How does a binder grip a surface that is both greasy and charged? The site on this carrier domain-containing protein from Protofrankia mixes leucine, valine and methionine with acidic and basic side chains, so a partner has to cover hydrocarbon while accommodating charges of both signs.

Target sequence: MTKNLEITVDREELRGLVADAIERPPAEVVDDADFISELDLDSLMMLEIVVRLEKRYRIKVKDEEFAGITSLNGVYDLVTAKLGGT

The starting design, a 91-residue minibinder that meets the site with its second and third helices: SPDDERKAEIKAAFRRAYEANQAAIAEHFRELEARAGELSPEEYEKMKKKVERYQRFLNDLYQEIEEPDLDLEEVESLYKAIKILYDILTN

Co-folded model of the target and the binder:
Amino acid sequence: MTKNLEITVDREELRGLVADAIERPPAEVVDDADFISELDLDSLMMLEIVVRLEKRYRIKVKDEEFAGITSLNGVYDLVTAKLGGT
Amino acid sequence: SPDDERKAEIKAAFRRAYEANQAAIAEHFRELEARAGELSPEEYEKMKKKVERYQRFLNDLYQEIEEPDLDLEEVESLYKAIKILYDILTN
């Protein structure tokens, strides 16, 4: 039932992961900054974020869940839900 | 085992998708160069960097599918990713 959750979601680790995927300094990835309008996120960057999240946290992100990846807060909520729910 | 057979099948499909993606990236480079005269230097560099990112991401996916001891879900996720990349490149 309980997954191997030695992995807690560290917001700063997640910021680094996202920043690296979009090739921006972590300081620019402010918690509620909109990835599309403020950080110029495109489809490839979105896919790269998803692939890195799936690998780092051993989770599976469904296509319909991509829409929730709009900010660091959105990524944090998604990963937290995936690790806490199943 | 059934999982081993399924992984091998998916890896074969992945390799075909890899070749298709490589061809699509090459076409993007050709299109960029054909339109270079229509673009400001800033627009050209932005588009070039985007195509170079496609190439790097494709290379990364290929390296990952070749990692030892991938389970079926990991192989399936990589295959999904390379198919989505193709859709991005051809849309």

All structures and binding effects here are computed rather than measured, and may be mistaken. Each variant is compared with the current lead, initially the starting design.

What follows from R53G, which removes a side chain from binder helix 2? The variant is predicted to bind worse. Arg53 forms salt bridges with the target's Glu23 and Glu48, hydrogen-bonds to its Ala21 backbone and lies against its Leu44 and Met45. Glycine only grazes Leu44, so the loss probably reflects both the missing charge and the missing hydrocarbon stem.

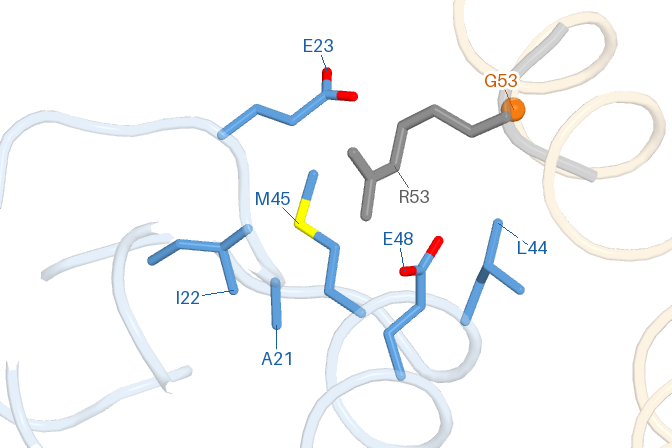
R53G near target Ala21, Glu23, Leu44, Met45 and Glu48, with the old side chain gray, the new one orange and target residues blue. Only one of the repeated predictions is pictured each time, with dashes for its possible hydrogen bonds; a bond that most other predictions lack is treated as absent in the text.

How does F57Y, an added hydroxyl on helix 2, fare? The modelled interface deteriorates sharply. Phe57 nestles among the target's Leu44, Leu47, Glu48 and Val51, whereas tyrosine loses Val51. The salt bridges from binder Glu67 and Asp71 also disappear. A hydroxyl is costly to bury without a partner, and it may push the ring out of place.

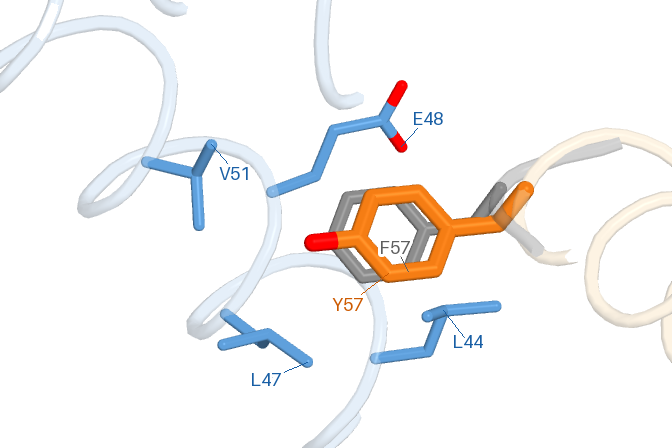
F57Y with target Leu44, Leu47, Glu48 and Val51.

What about L61W, one turn further along? The calculation strongly disfavors it. Leu61 merely brushes the target's Val51, while tryptophan contacts target Leu47 and Val51 and hydrogen-bonds to Glu48. However, binder Phe57 loses its hold on those same two hydrophobic residues, suggesting that the indole displaces a better-fitting neighbor.

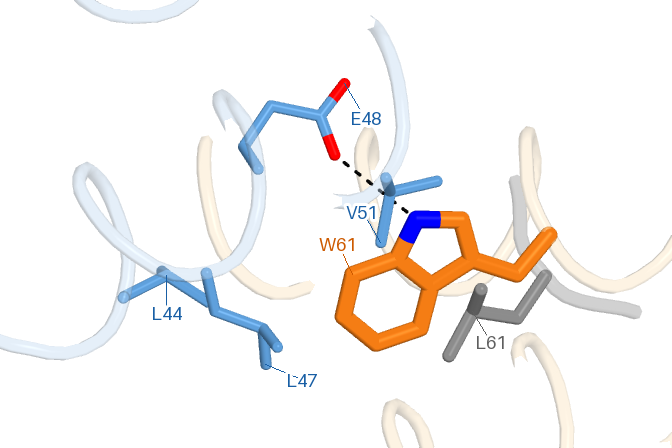
L61W with target Leu44, Leu47, Glu48 and Val51.

What does S77E do on helix 3? It is predicted to be harmful. Ser77 lightly touches the target's Glu54 and Lys60. Glutamate rests against that lysine, and binder Glu73 gains a salt bridge to it, but the new carboxylate also sits near target Glu54. Repulsion between the acids plausibly outweighs the gains.

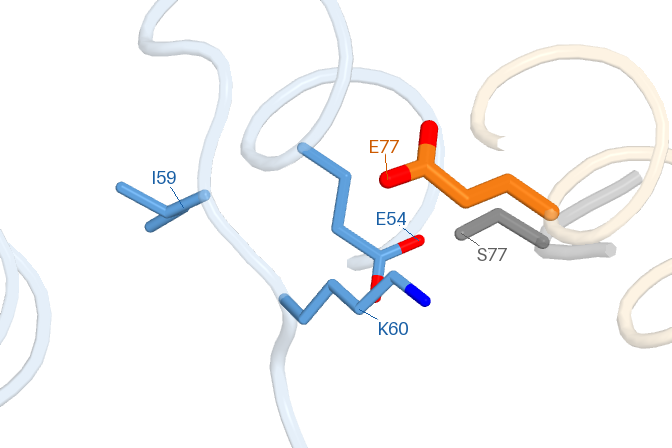
S77E with target Glu54, Ile59 and Lys60.

How does an aromatic ring do at binder position 53, in R53F? This variant is expected to be a much weaker binder. The calculation cannot place it on the target with confidence, so no new contacts can be described. Taken with the glycine result, this suggests that bulk cannot replace arginine's charge and hydrogen bonding.

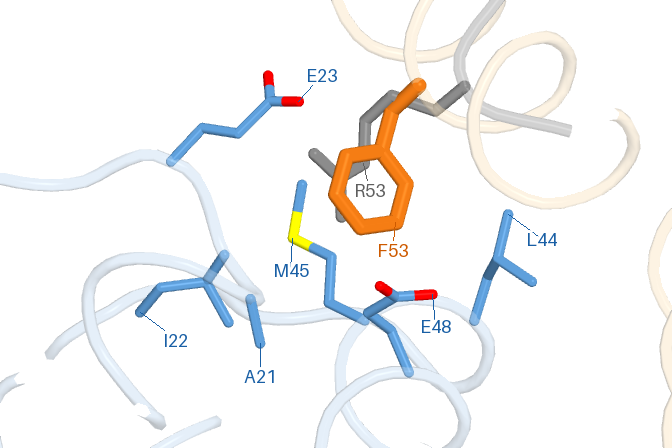
R53F with target Ala21, Glu23, Leu44, Met45 and Glu48.

What is the effect of E67F, in the loop between helices 2 and 3? Predicted binding is essentially unchanged. Glu67 pairs with the target's Lys55, and phenylalanine finds no lasting contact. That salt bridge seems dispensable, as ion pairs exposed to water often are.

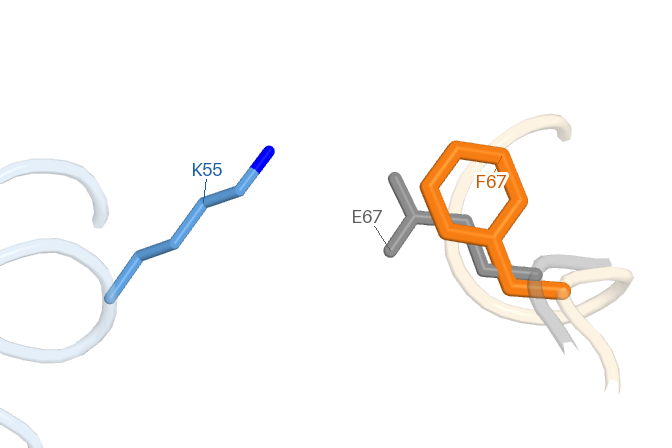
E67F with target Lys55.

What comes of A81I on helix 3? The mutation is predicted to be harmless but brings no gain. Isoleucine turns alanine's glancing contact with target Leu47 and Val51 into real packing, while binder Glu67 and Asp71 lose their salt bridges. These changes may offset each other, and the current lead keeps alanine.

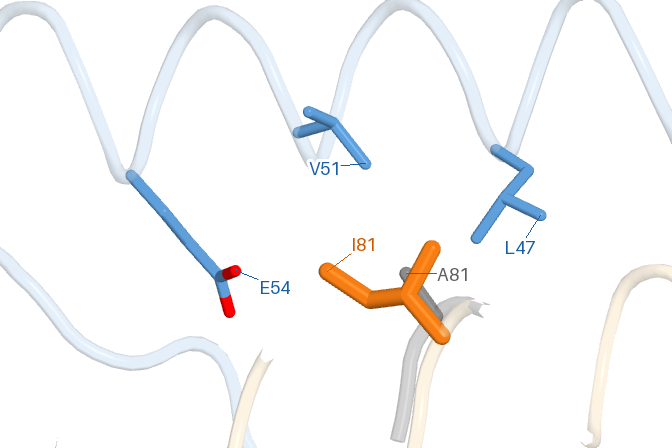
A81I with target Leu47, Val51 and Glu54.

How is E76W, also on helix 3, received? The variant is predicted to bind far worse. Glu76 forms a salt bridge with the target's Lys60, which tryptophan hardly reaches. This ion pair apparently matters more than the one in the loop, although leaving a large ring exposed could add to the cost.

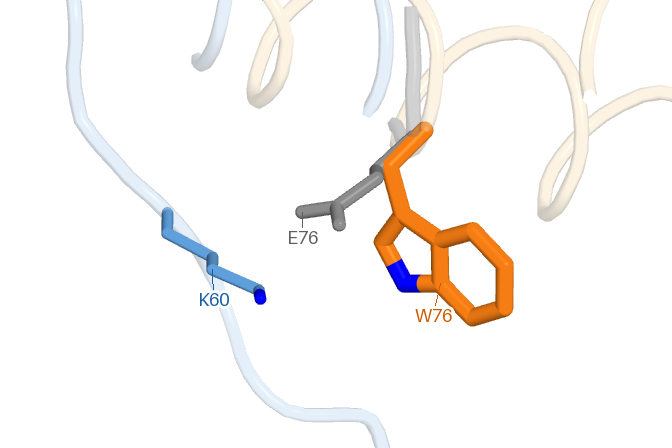
E76W with target Lys60.

What happens with E74H, near the start of that helix? The modelled interface holds about level. Histidine gives up the salt bridge to target Arg58 and leans against target Lys55, and binder Asp71 loses its own bridge to Arg58. Either those pairings contribute little or the new contact compensates.

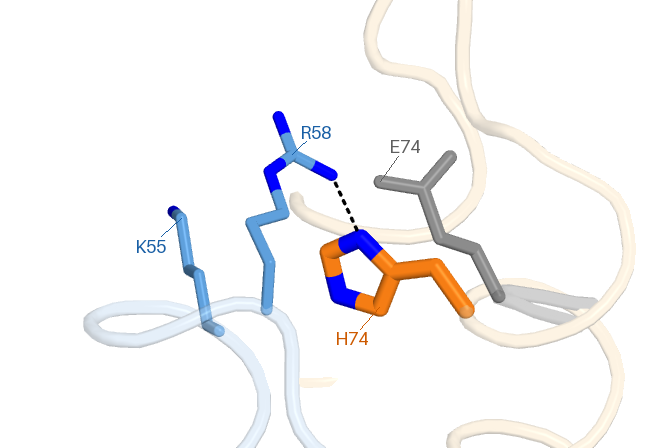
E74H with target Lys55 and Arg58.

What does an amide do at binder position 77, in S77N? The modelled interface improves. Where serine makes only faint contact, asparagine lies against the target's Glu54 and hydrogen-bonds to its Ile59 backbone. It probably benefits from reaching further than serine without bringing glutamate's charge. This variant becomes the current lead.

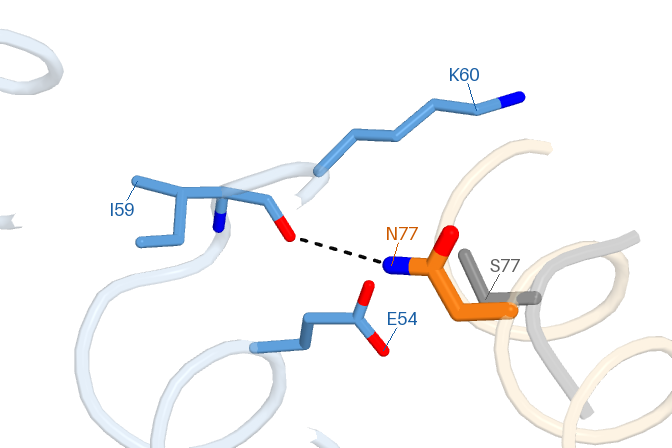
S77N with target Glu54, Ile59 and Lys60.

With Asn77 in place, how does A81F fare? The calculation disfavors it. Phenylalanine extends well beyond alanine to contact the target's Leu47, Val50, Val51 and Glu54, and binder Asn77 gains a hydrogen bond to Glu54. The Glu67 and Asp71 salt bridges vanish, but they also do so with the tolerated isoleucine, so the contacts leave the decline unexplained. The ring may simply be too large.

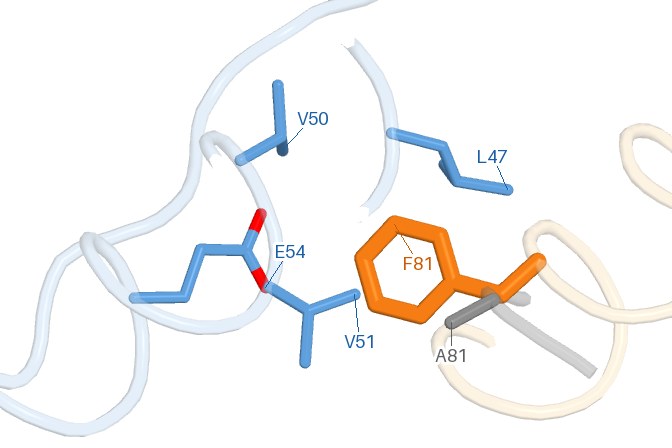
A81F with target Leu47, Val50, Val51 and Glu54.

What results from shortening a helix 3 side chain with K80S? Binding is expected to stay about the same. The salt bridge from Lys80 to target Asp63 goes, and serine only skims target Lys60. An unfavorable approach of binder Asp60 to target Glu48 also disappears, which may offset a modest loss.

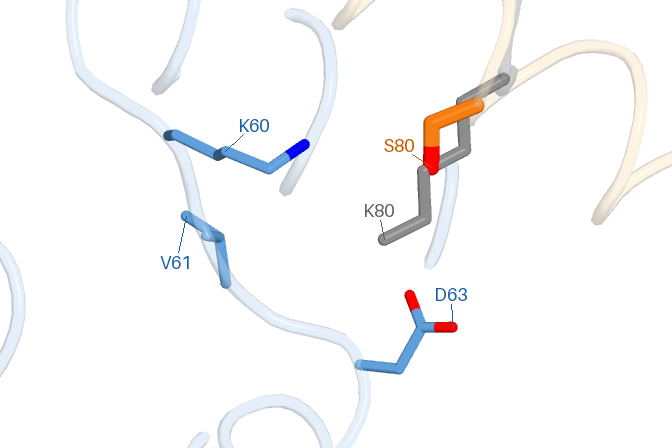
K80S with target Lys60, Val61 and Asp63.

Back on helix 2, what does Y54V do? The calculation has no real preference. Valine contacts the target's Leu44 as tyrosine does, and binder Leu61 settles against target Val51. A small hydrophobic group appears sufficient here, though the current lead retains tyrosine.

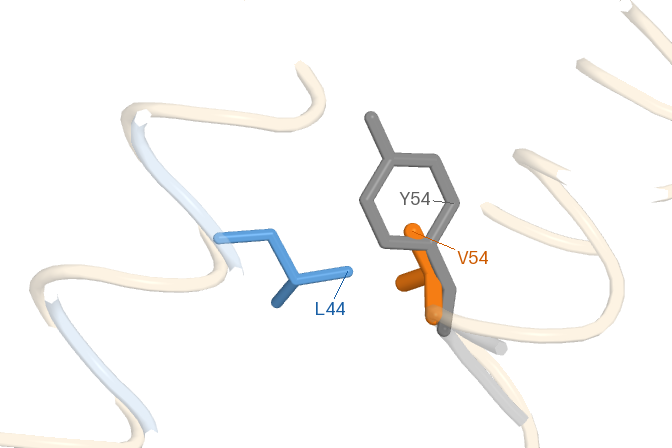
Y54V with target Leu44.

What about I88S, near the binder's C-terminus? A weaker binder is expected. Ile88 rests on the target's Ser43, whereas serine keeps no consistent contact. The shorter side chain probably fails to span the gap.

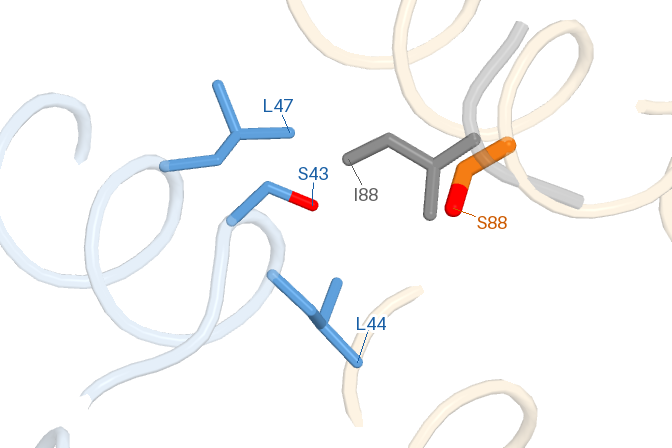
I88S with target Ser43, Leu44 and Leu47.

How does E73L, early in helix 3, turn out? It is predicted to be helpful. Glu73 lies against target Lys60, and leucine contacts both Lys60 and Arg58, presumably along their hydrocarbon stems. Binder Asn77 gains a hydrogen bond to Lys60, and binder Lys80 switches its salt bridge from target Asp63 to Glu54, so the benefit may be partly indirect. The current lead now carries S77N+E73L.

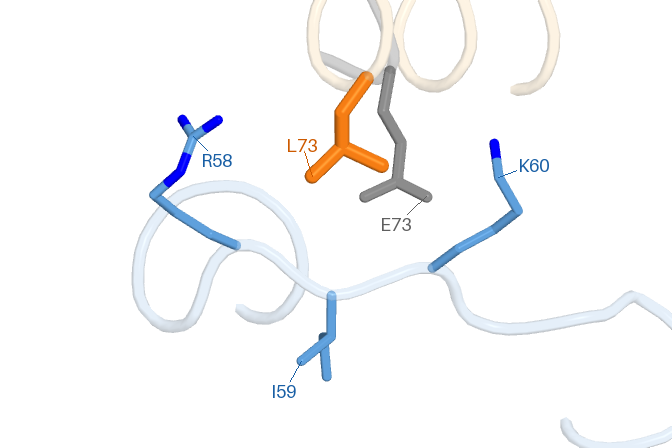
E73L with target Arg58, Ile59 and Lys60.

What does L73W do at the same position? The modelled interface deteriorates. Tryptophan contacts the target's Glu54, Arg58 and Ile59 but gives up Lys60. Binder Asn77 loses its contact with Glu54 and its bond to Lys60, and binder Glu74 loses its salt bridge to Arg58. The ring seems to crowd an arrangement that leucine supports.

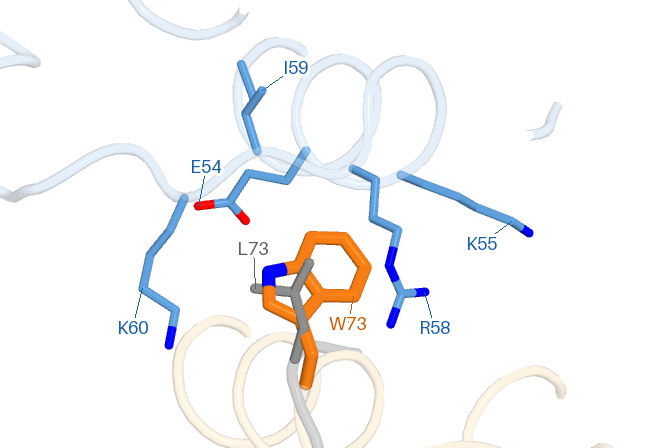
L73W with target Glu54, Lys55, Arg58, Ile59 and Lys60.

How does I88Q compare with the current lead? Predicted binding hardly moves, so isoleucine stays. Ile88 now contacts target Ser43 and Leu47, while glutamine keeps Ser43 and hydrogen-bonds to the backbone of target Ser43 and Leu44. Binder Leu85 picks up Leu47, but Arg53 loses its bonds to target Ala21 and Glu48. Given the serine result, reach appears to matter more here than hydrophobicity.

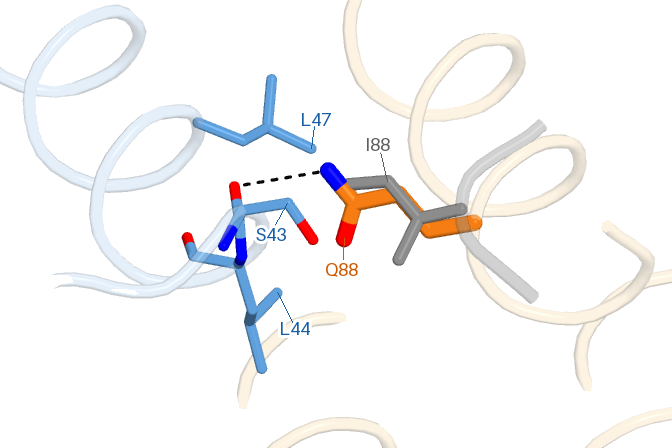
I88Q with target Ser43, Leu44 and Leu47.

What does a positive charge do at binder position 77, in N77K? It is predicted to be very harmful. Lysine preserves asparagine's contacts with target Glu54 and the Ile59 backbone but loses the hydrogen bond to Lys60. Binder Leu73 also comes away from target Arg58 and Lys60. A long, cationic side chain probably fits poorly near those basic residues, and new salt bridges from binder Arg53 and Lys80 do not compensate.

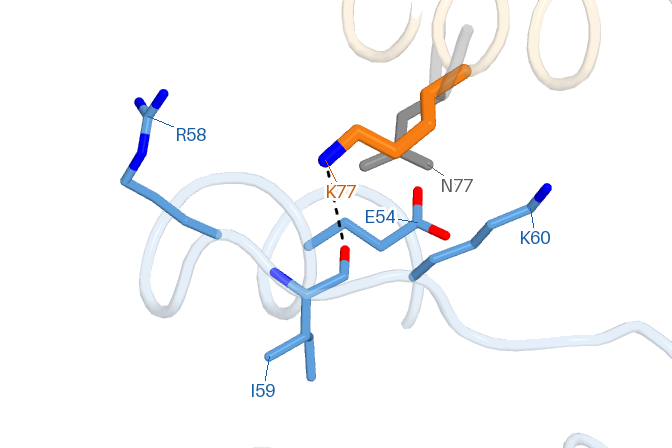
N77K with target Glu54, Arg58, Ile59 and Lys60.

The best design overall is S77N+E73L, which has a confidently modelled interface and is predicted to bind far better than the starting design.

Final sequence: SPDDERKAEIKAAFRRAYEANQAAIAEHFRELEARAGELSPEEYEKMKKKVERYQRFLNDLYQEIEEPDLDLLEVENLYKAIKILYDILTN

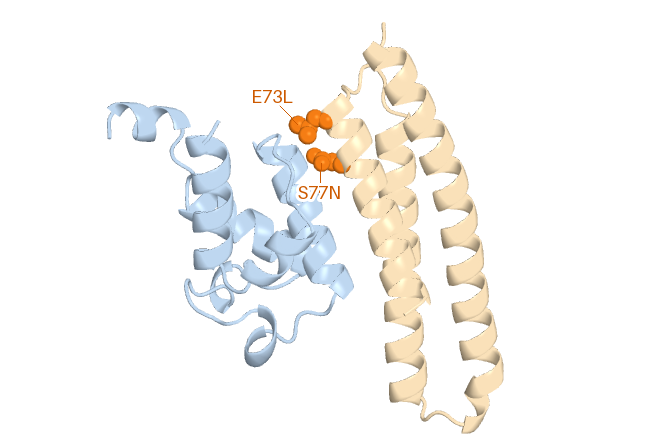
The final complex, with the target pale blue, the binder pale orange and the side chains that differ from the start as orange spheres.

For this target, the predictions favor phenylalanine at binder position 57, on the patch formed by target Leu44, Leu47 and Val51, and arginine at 53, facing target Glu23 and Glu48. Around the target's Arg58, Ile59 and Lys60, they favor leucine at binder position 73, glutamate at 76 and neutral asparagine at 77. Binder position 88 appears to need enough length to reach target Ser43, which isoleucine and glutamine both provide, while 54, 67, 74 and 80 each tolerate the substitution tried. The calculations argue against a hydroxyl on the Phe57 ring, either charge at 77, glycine or phenylalanine at 53, and large aromatics at 61, 73, 76 or 81, even where such rings touch more of the target.